Biochemist: What surface does this minibinder cover on its target, an HTH cro/C1-type domain-containing protein?

The target is: MELSYKRLFKKLIDLDMQHNELMEKANVSRSTFYKLKNGENVTTDVLLRICDALDCDISEIVECIKND

The 94-residue starting binder is: SLKEVKRKAKIVQKKLRPTFRKVAKKIEKFGVTEWQRFELLYANNNAYDDILDEAFELLKEGVSVKDVVKAGKKAFKKFLKKMKKIAKILRKMN

Modelled complex:
Amino acid sequence: MELSYKRLFKKLIDLDMQHNELMEKANVSRSTFYKLKNGENVTTDVLLRICDALDCDISEIVECIKND
Amino acid sequence: SLKEVKRKAKIVQKKLRPTFRKVAKKIEKFGVTEWQRFELLYANNNAYDDILDEAFELLKEGVSVKDVVKAGKKAFKKFLKKMKKIAKILRKMN
């Protein structure tokens, strides 16, 4: 079981929001944002800040992916 | 100084945003599936990230804002050519 942030990136495209705009609005560092891009774990605090910035629920930015 | 480089990086970002959006608009018209369009737009977002990261490094080395912006536009032109080739292949798979 792994986390996927593909929902987040699809949402950013739908909102016409650049990655730098999200990082500024959610106070997310470049290194943390690259963890999201690479599918690496981030803290729940980071996820909550993103949800606040996008006015959405966590289910709209992450999903669980079942491994083989 | 780091503060001066950060200020210049914001200027570069603002000057390259129209080029980024122009490439995105062209990708919207590639005639690929909705999922394929998402993947190409995601690639464009990542290209913008990479171009801005390289821009930051060039600014740290003392390259002028004007020259950094020019390099960024050239990088986007090269990226768009690659995306057009990929889109042609994707349409054949559809």

Structural biologist: It is a mostly helical surface with a short loop, mixing charged, polar and hydrophobic side chains. All structures and binding outcomes here come from computation, not measurement.

Biochemist: What happens to the binder with lysine in place of Ala24 and asparagine in place of Tyr48?

Structural biologist: Predicted affinity increases greatly, and this mutant becomes the incumbent, the design that further changes build on. The start has no reliable placement on the target. Now Lys24, on helix 1, rests against target Ile13 and Asp16, while Asn48, on helix 2, hydrogen-bonds to target Gln18. Lysine plausibly supplies reach that alanine lacks, but either change could be responsible.

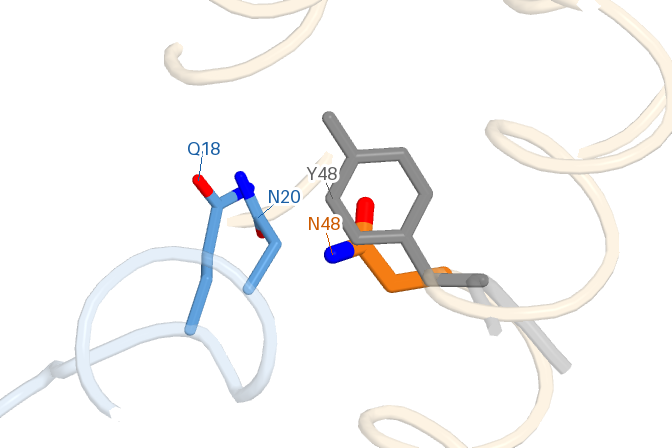
Asparagine (new, orange) in place of Tyr48 (old, gray), with target Gln18 and Asn20 (blue). Throughout, dashed lines are the polar contacts of just the one model drawn; the text goes by what most predictions agree on, which may be fewer bonds.

Biochemist: And histidine in place of Phe20?

Structural biologist: The modelled interaction gets much stronger, so the incumbent now carries His20 too. On helix 1, phenylalanine only lies against target Gln18; histidine keeps that contact and adds a hydrogen bond, while binder Asn48 loses its own bond to Gln18. A smaller, polar ring may suit this polar loop better.

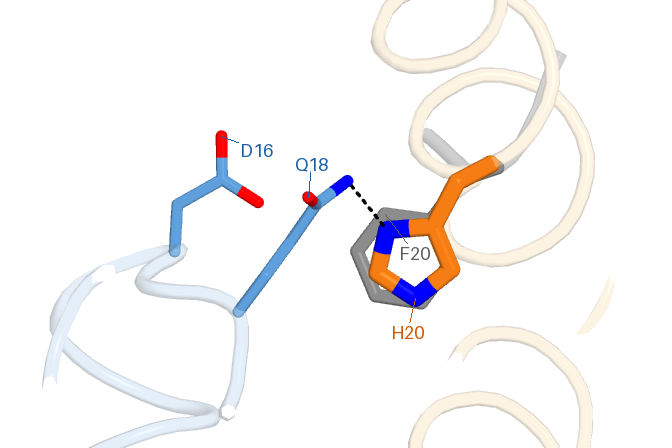
Histidine in place of Phe20, with target Asp16 and Gln18.

Biochemist: What about proline in place of Arg17 and phenylalanine in place of Asp53?

Structural biologist: That mutant ranks far lower. In the incumbent, Arg17 on helix 1 forms a salt bridge with target Glu21, and Asp53 on helix 2 with target Arg30. Both charges disappear, proline may distort the helix, and no dependable binding arrangement emerges.

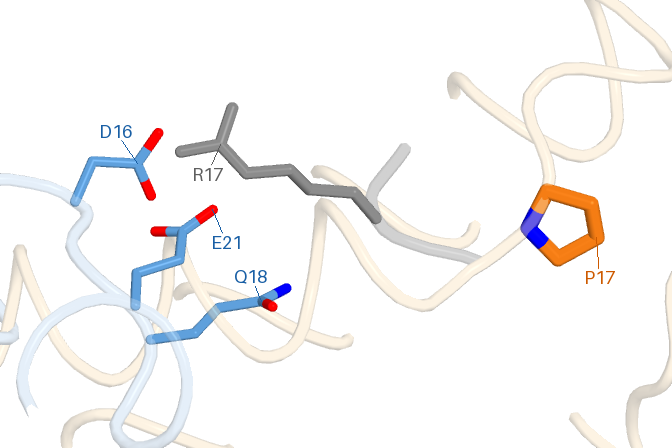
Proline in place of Arg17, overlaid on the incumbent's pose, with target Asp16, Gln18 and Glu21.

Biochemist: And threonine in place of Arg17 with glutamine in place of Asp53?

Structural biologist: Predicted affinity decreases sharply, and the placement is again uncertain. These residues are polar, but neither can form a salt bridge. That suggests charge matters at one or both positions.

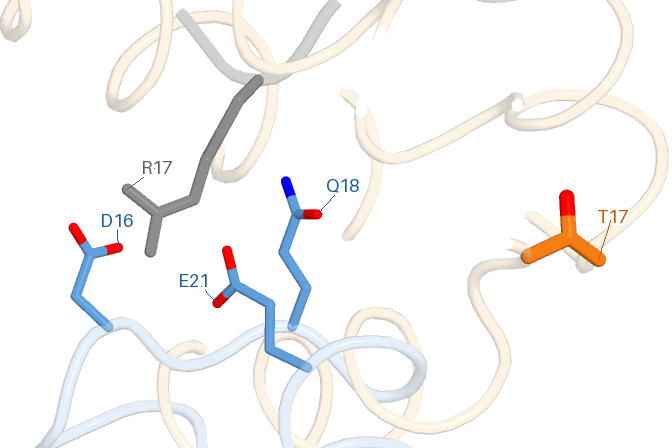
Threonine in place of Arg17, overlaid on the incumbent's pose, with target Asp16, Gln18 and Glu21.

Biochemist: How about glutamine in place of His20 and phenylalanine in place of Tyr42?

Structural biologist: The pair is computed to be highly unfavorable. It removes the ring that meets target Gln18 and the hydroxyl of Tyr42, a helix 2 residue lying against target Phe9. Without a trustworthy model of this complex, I cannot say which loss matters.

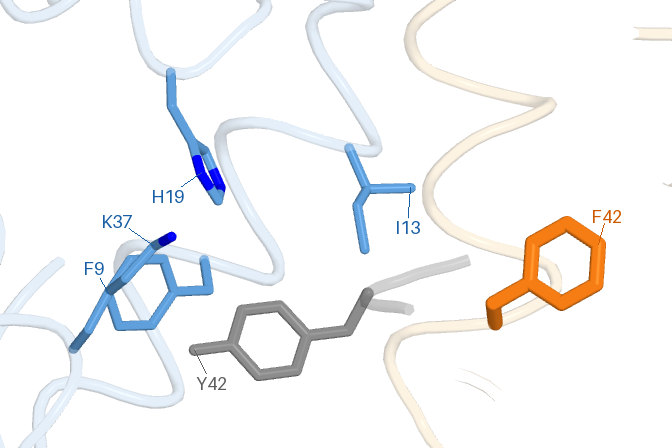
Phenylalanine in place of Tyr42, overlaid on the incumbent's pose, with target Phe9, Ile13, His19 and Lys37.

Biochemist: What comes of glycine in place of Lys24 and alanine in place of Leu41?

Structural biologist: The modelled interaction gets much weaker. The incumbent's Lys24 lies along target Ile13, hydrogen-bonds to its backbone and pairs with target Asp16; glycine makes no lasting contact. On helix 2, alanine still touches Ile13, as leucine does, but offers less hydrophobic surface. Binder Arg21 and Phe38 also lose packing against target Asp16 and Lys6, respectively, although binder Arg17 gains contact with target Gln18.

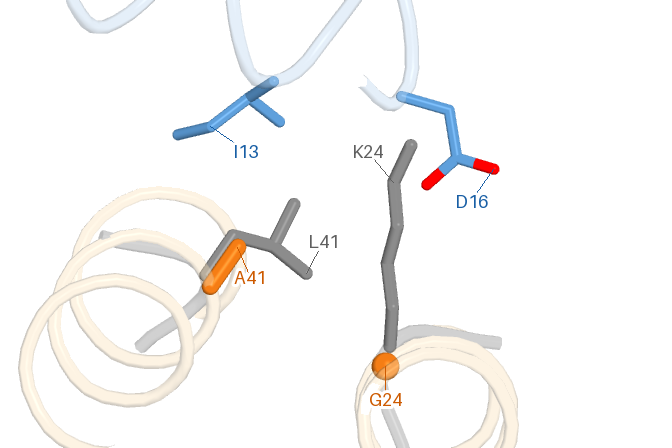
Glycine in place of Lys24 and alanine in place of Leu41, with target Ile13 and Asp16.

Biochemist: And histidine in place of Arg21?

Structural biologist: This change alone is predicted to destabilize the complex severely, leaving its geometry unresolved. Arg21 reaches from helix 1 to form a salt bridge with target Asp16. Histidine, shorter and mostly neutral, probably cannot maintain it.

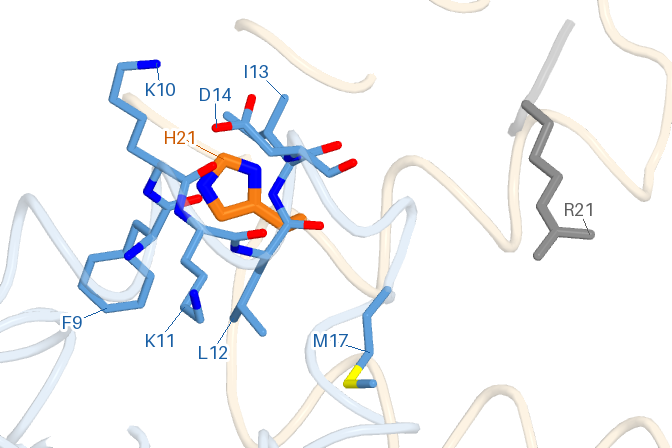
Histidine in place of Arg21, overlaid on the incumbent's pose, with target Phe9 through Asp14 and Met17.

Biochemist: What does aspartate in place of Asn48 do?

Structural biologist: Predicted affinity decreases steeply, with no clear docking position. In the incumbent, Asn48 hydrogen-bonds to target Asn20. Aspartate is nearly the same shape, so its negative charge is the likely problem.

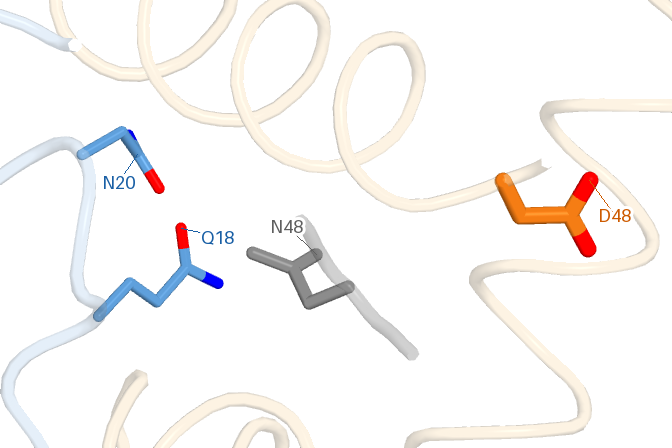
Aspartate in place of Asn48, overlaid on the incumbent's pose, with target Gln18 and Asn20.

Biochemist: And glutamate in place of His20 with lysine in place of Ala75?

Structural biologist: The mutant ranks far lower and cannot be placed reliably. An acid replaces the ring that meets target Gln18, in a loop already carrying target Asp16. Ala75, on helix 3, has no persistent target contact, but lysine there might disturb the binder's fold, so neither change is cleared.

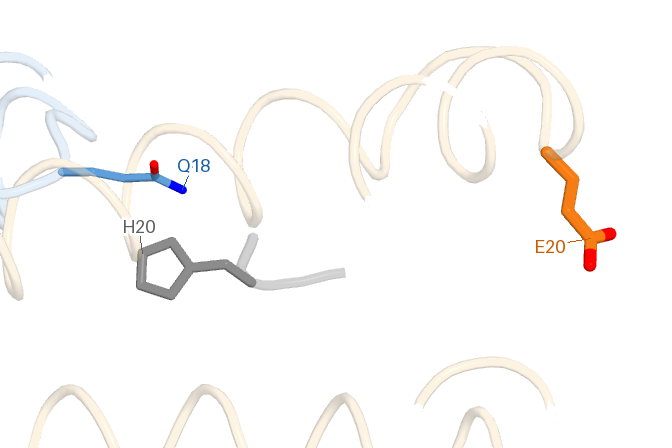
Glutamate in place of His20, overlaid on the incumbent's pose, with target Gln18.

Biochemist: How does aspartate in place of Phe38 fare?

Structural biologist: The modelled interaction gets weaker. This helix 2 ring covers target Lys6, Lys10 and Ile13. Aspartate trades that packing for a salt bridge to Lys10, which also ends up near the like charge of binder Arg37. Binder Arg17 and Tyr42 gain contacts with target Gln18 and Ile13, respectively, but the ring is apparently worth more.

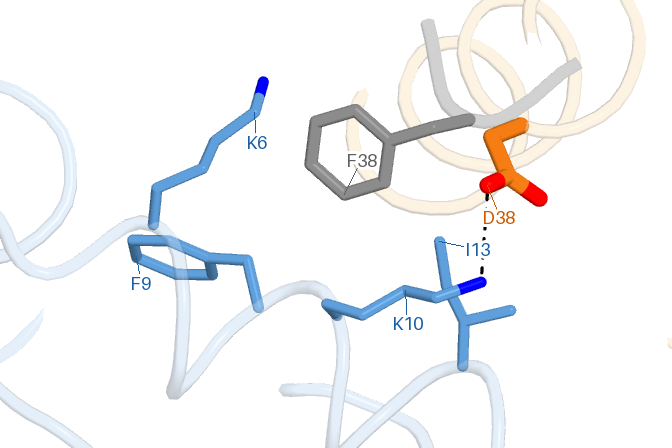
Aspartate in place of Phe38, with target Lys6, Phe9, Lys10 and Ile13.

Biochemist: What about glutamine in place of Asn46?

Structural biologist: It is computed to be unfavorable. Either amide on helix 2 hydrogen-bonds to target Lys37, but the mutant loses the bond between binder Asn48 and target Asn20. The extra length may alter the local fit, though the contacts do not settle the cause.

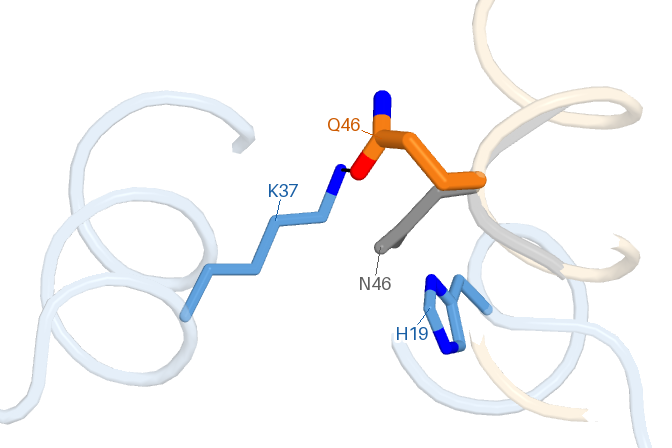
Glutamine in place of Asn46, with target His19 and Lys37.

Biochemist: And isoleucine in place of Leu52?

Structural biologist: Predicted affinity is essentially unchanged, so the incumbent stays. Leucine, on helix 2, only grazes target Asn20. Isoleucine sits against it more fully, and a backbone hydrogen bond appears between binder Asp49 and target Arg30, without evident benefit.

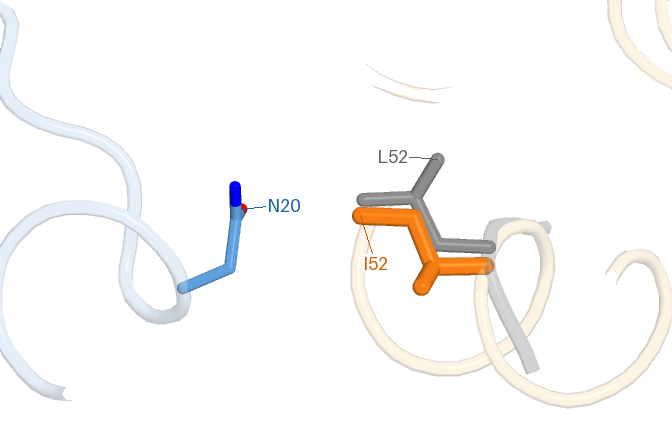
Isoleucine in place of Leu52, with target Asn20.

Biochemist: What follows from leucine in place of Asn45 and threonine in place of Leu52?

Structural biologist: Together they are predicted to destabilize the complex greatly. Asn45, on helix 2, contacts target His19, and leucine reaches target Ile13 as well. Threonine has no lasting target contact, and the binder shifts position. The added hydrophobic contact may come at the expense of the overall fit.

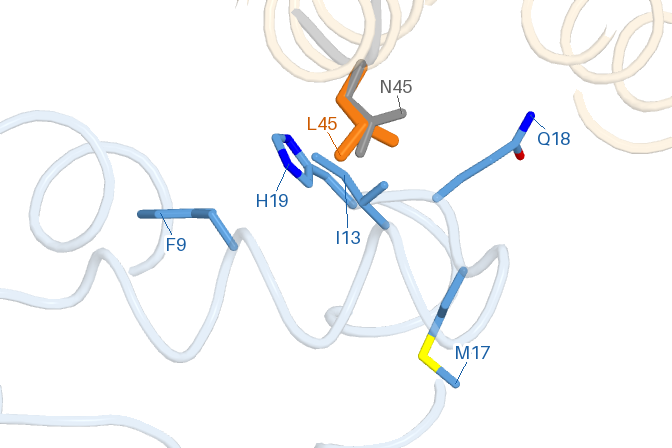
Leucine in place of Asn45, with target Phe9, Ile13, Met17, Gln18 and His19.

Biochemist: And threonine in place of both Arg17 and Asn48?

Structural biologist: The modelled interaction gets far weaker, with no convincing orientation. The side chains that engage target Glu21 and Asn20 are both replaced. Threonine cannot form the salt bridge, and its branching tends to suit helices poorly, so either effect could contribute.

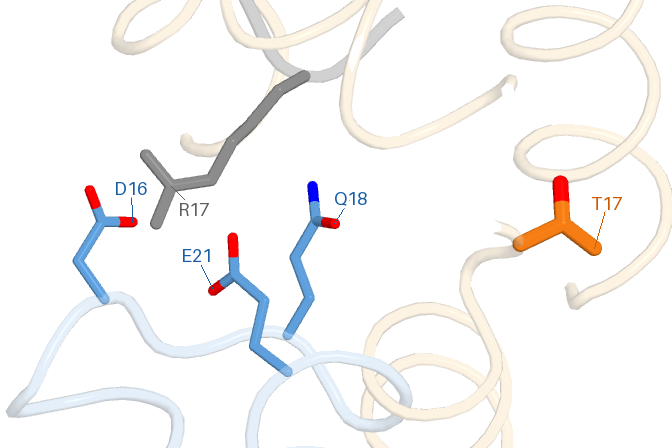
Threonine in place of Arg17, overlaid on the incumbent's pose, with target Asp16, Gln18 and Glu21.

Biochemist: How about histidine in place of Gln13?

Structural biologist: It ranks about level and is not kept. Glutamine, on helix 1, rests against target Asn20, whereas histidine just brushes it. That contact seems to contribute little.

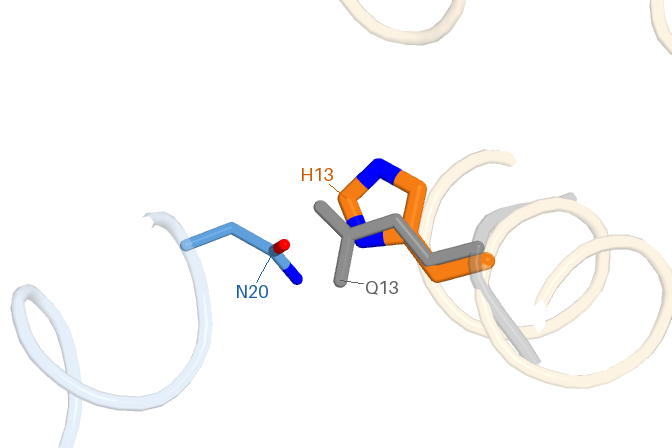
Histidine in place of Gln13, with target Asn20.

Biochemist: And glycine in place of Asn48?

Structural biologist: Predicted affinity holds roughly steady, and the incumbent remains. The bond to target Asn20 disappears, so it looks dispensable, which supports charge as the trouble with aspartate here. Binder His20 also loses its contacts with target Gln18, and binder Arg21 its packing against target Asp16. A new hydrogen bond from binder Gln13 to Gln18 may compensate, but the benefit of His20 may also involve more than its hydrogen bond.

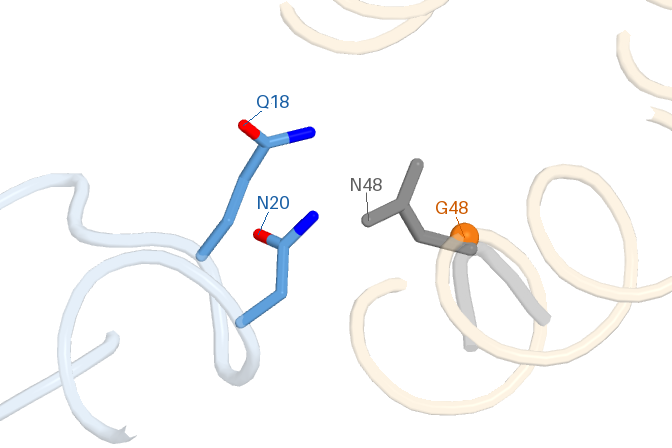
Glycine in place of Asn48, with target Gln18 and Asn20.

Biochemist: What happens with asparagine in place of Lys10 and proline in place of Asp49?

Structural biologist: The combination is computed to be strongly unfavorable, and the binding geometry becomes uncertain. Binder Lys10, on helix 1, pairs with target Glu24. Asp49 hydrogen-bonds to target His19, rests against it and forms a salt bridge with target Lys37. Both charges go, and proline may also kink helix 2.

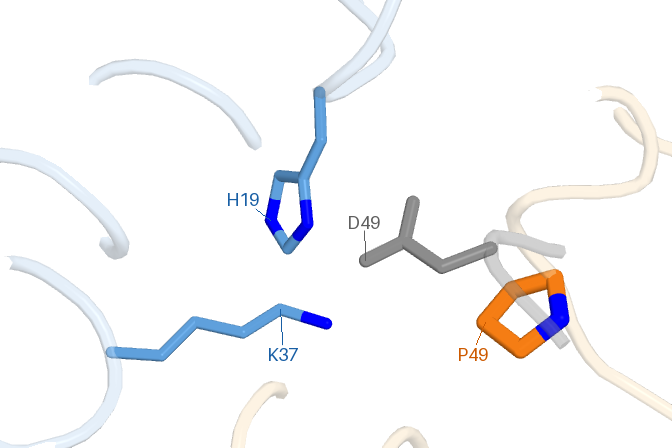
Proline in place of Asp49, overlaid on the incumbent's pose, with target His19 and Lys37.

Biochemist: And aspartate in place of Arg21?

Structural biologist: Predicted affinity decreases. The salt bridge to target Asp16 gives way to neighboring negative charges. Binder Arg17 now pairs with Asp16 and touches target Gln18, which may explain why this mutant suffers less than the one with histidine here.

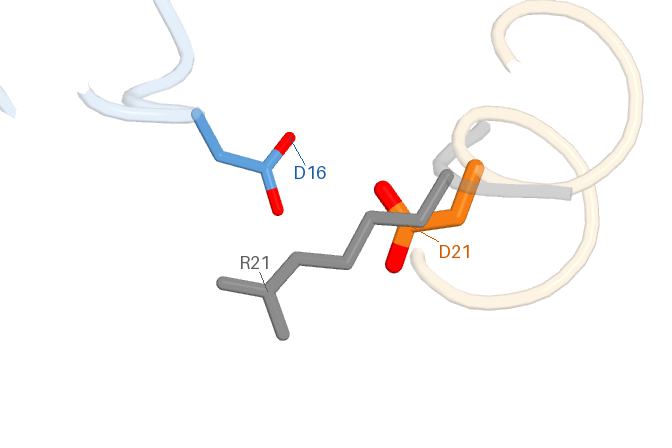
Aspartate in place of Arg21, with target Asp16.

Biochemist: Which design comes out best overall?

Structural biologist: The incumbent with histidine in place of Phe20, lysine in place of Ala24 and asparagine in place of Tyr48. It ranks far higher than the start, and its interface is predicted with confidence.

Its sequence is: SLKEVKRKAKIVQKKLRPTHRKVKKKIEKFGVTEWQRFELLYANNNANDDILDEAFELLKEGVSVKDVVKAGKKAFKKFLKKMKKIAKILRKMN

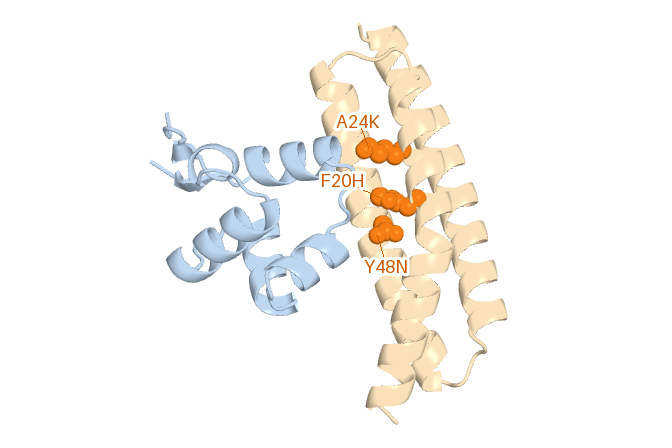
The whole final complex, with the target pale blue, the binder pale orange and side chains that differ from the start as orange spheres.

Biochemist: So what does this target want from a binder?

Structural biologist: On binder helix 1, the predictions favor long, positive side chains: Lys10 and Arg17 facing target Glu24 and Glu21, and Arg21 and Lys24 around target Asp16. Of these, only Arg21 is tested alone. Beside target Gln18, they prefer histidine to phenylalanine at binder position 20.

On helix 2, they favor hydrophobic bulk, most clearly Phe38, which joins Leu41 and Tyr42 over the patch around target Phe9 and Ile13. Further along, they favor the short amides Asn45 and Asn46, then the acids Asp49 and Asp53 opposite target Lys37 and Arg30, though only Asn46 is tested alone. Binder positions 13, 48 and 52 tolerate some variation.

The predictions argue against acids at binder positions 21, 38 and 48, against removing salt bridges and, less certainly, against proline within either contact helix.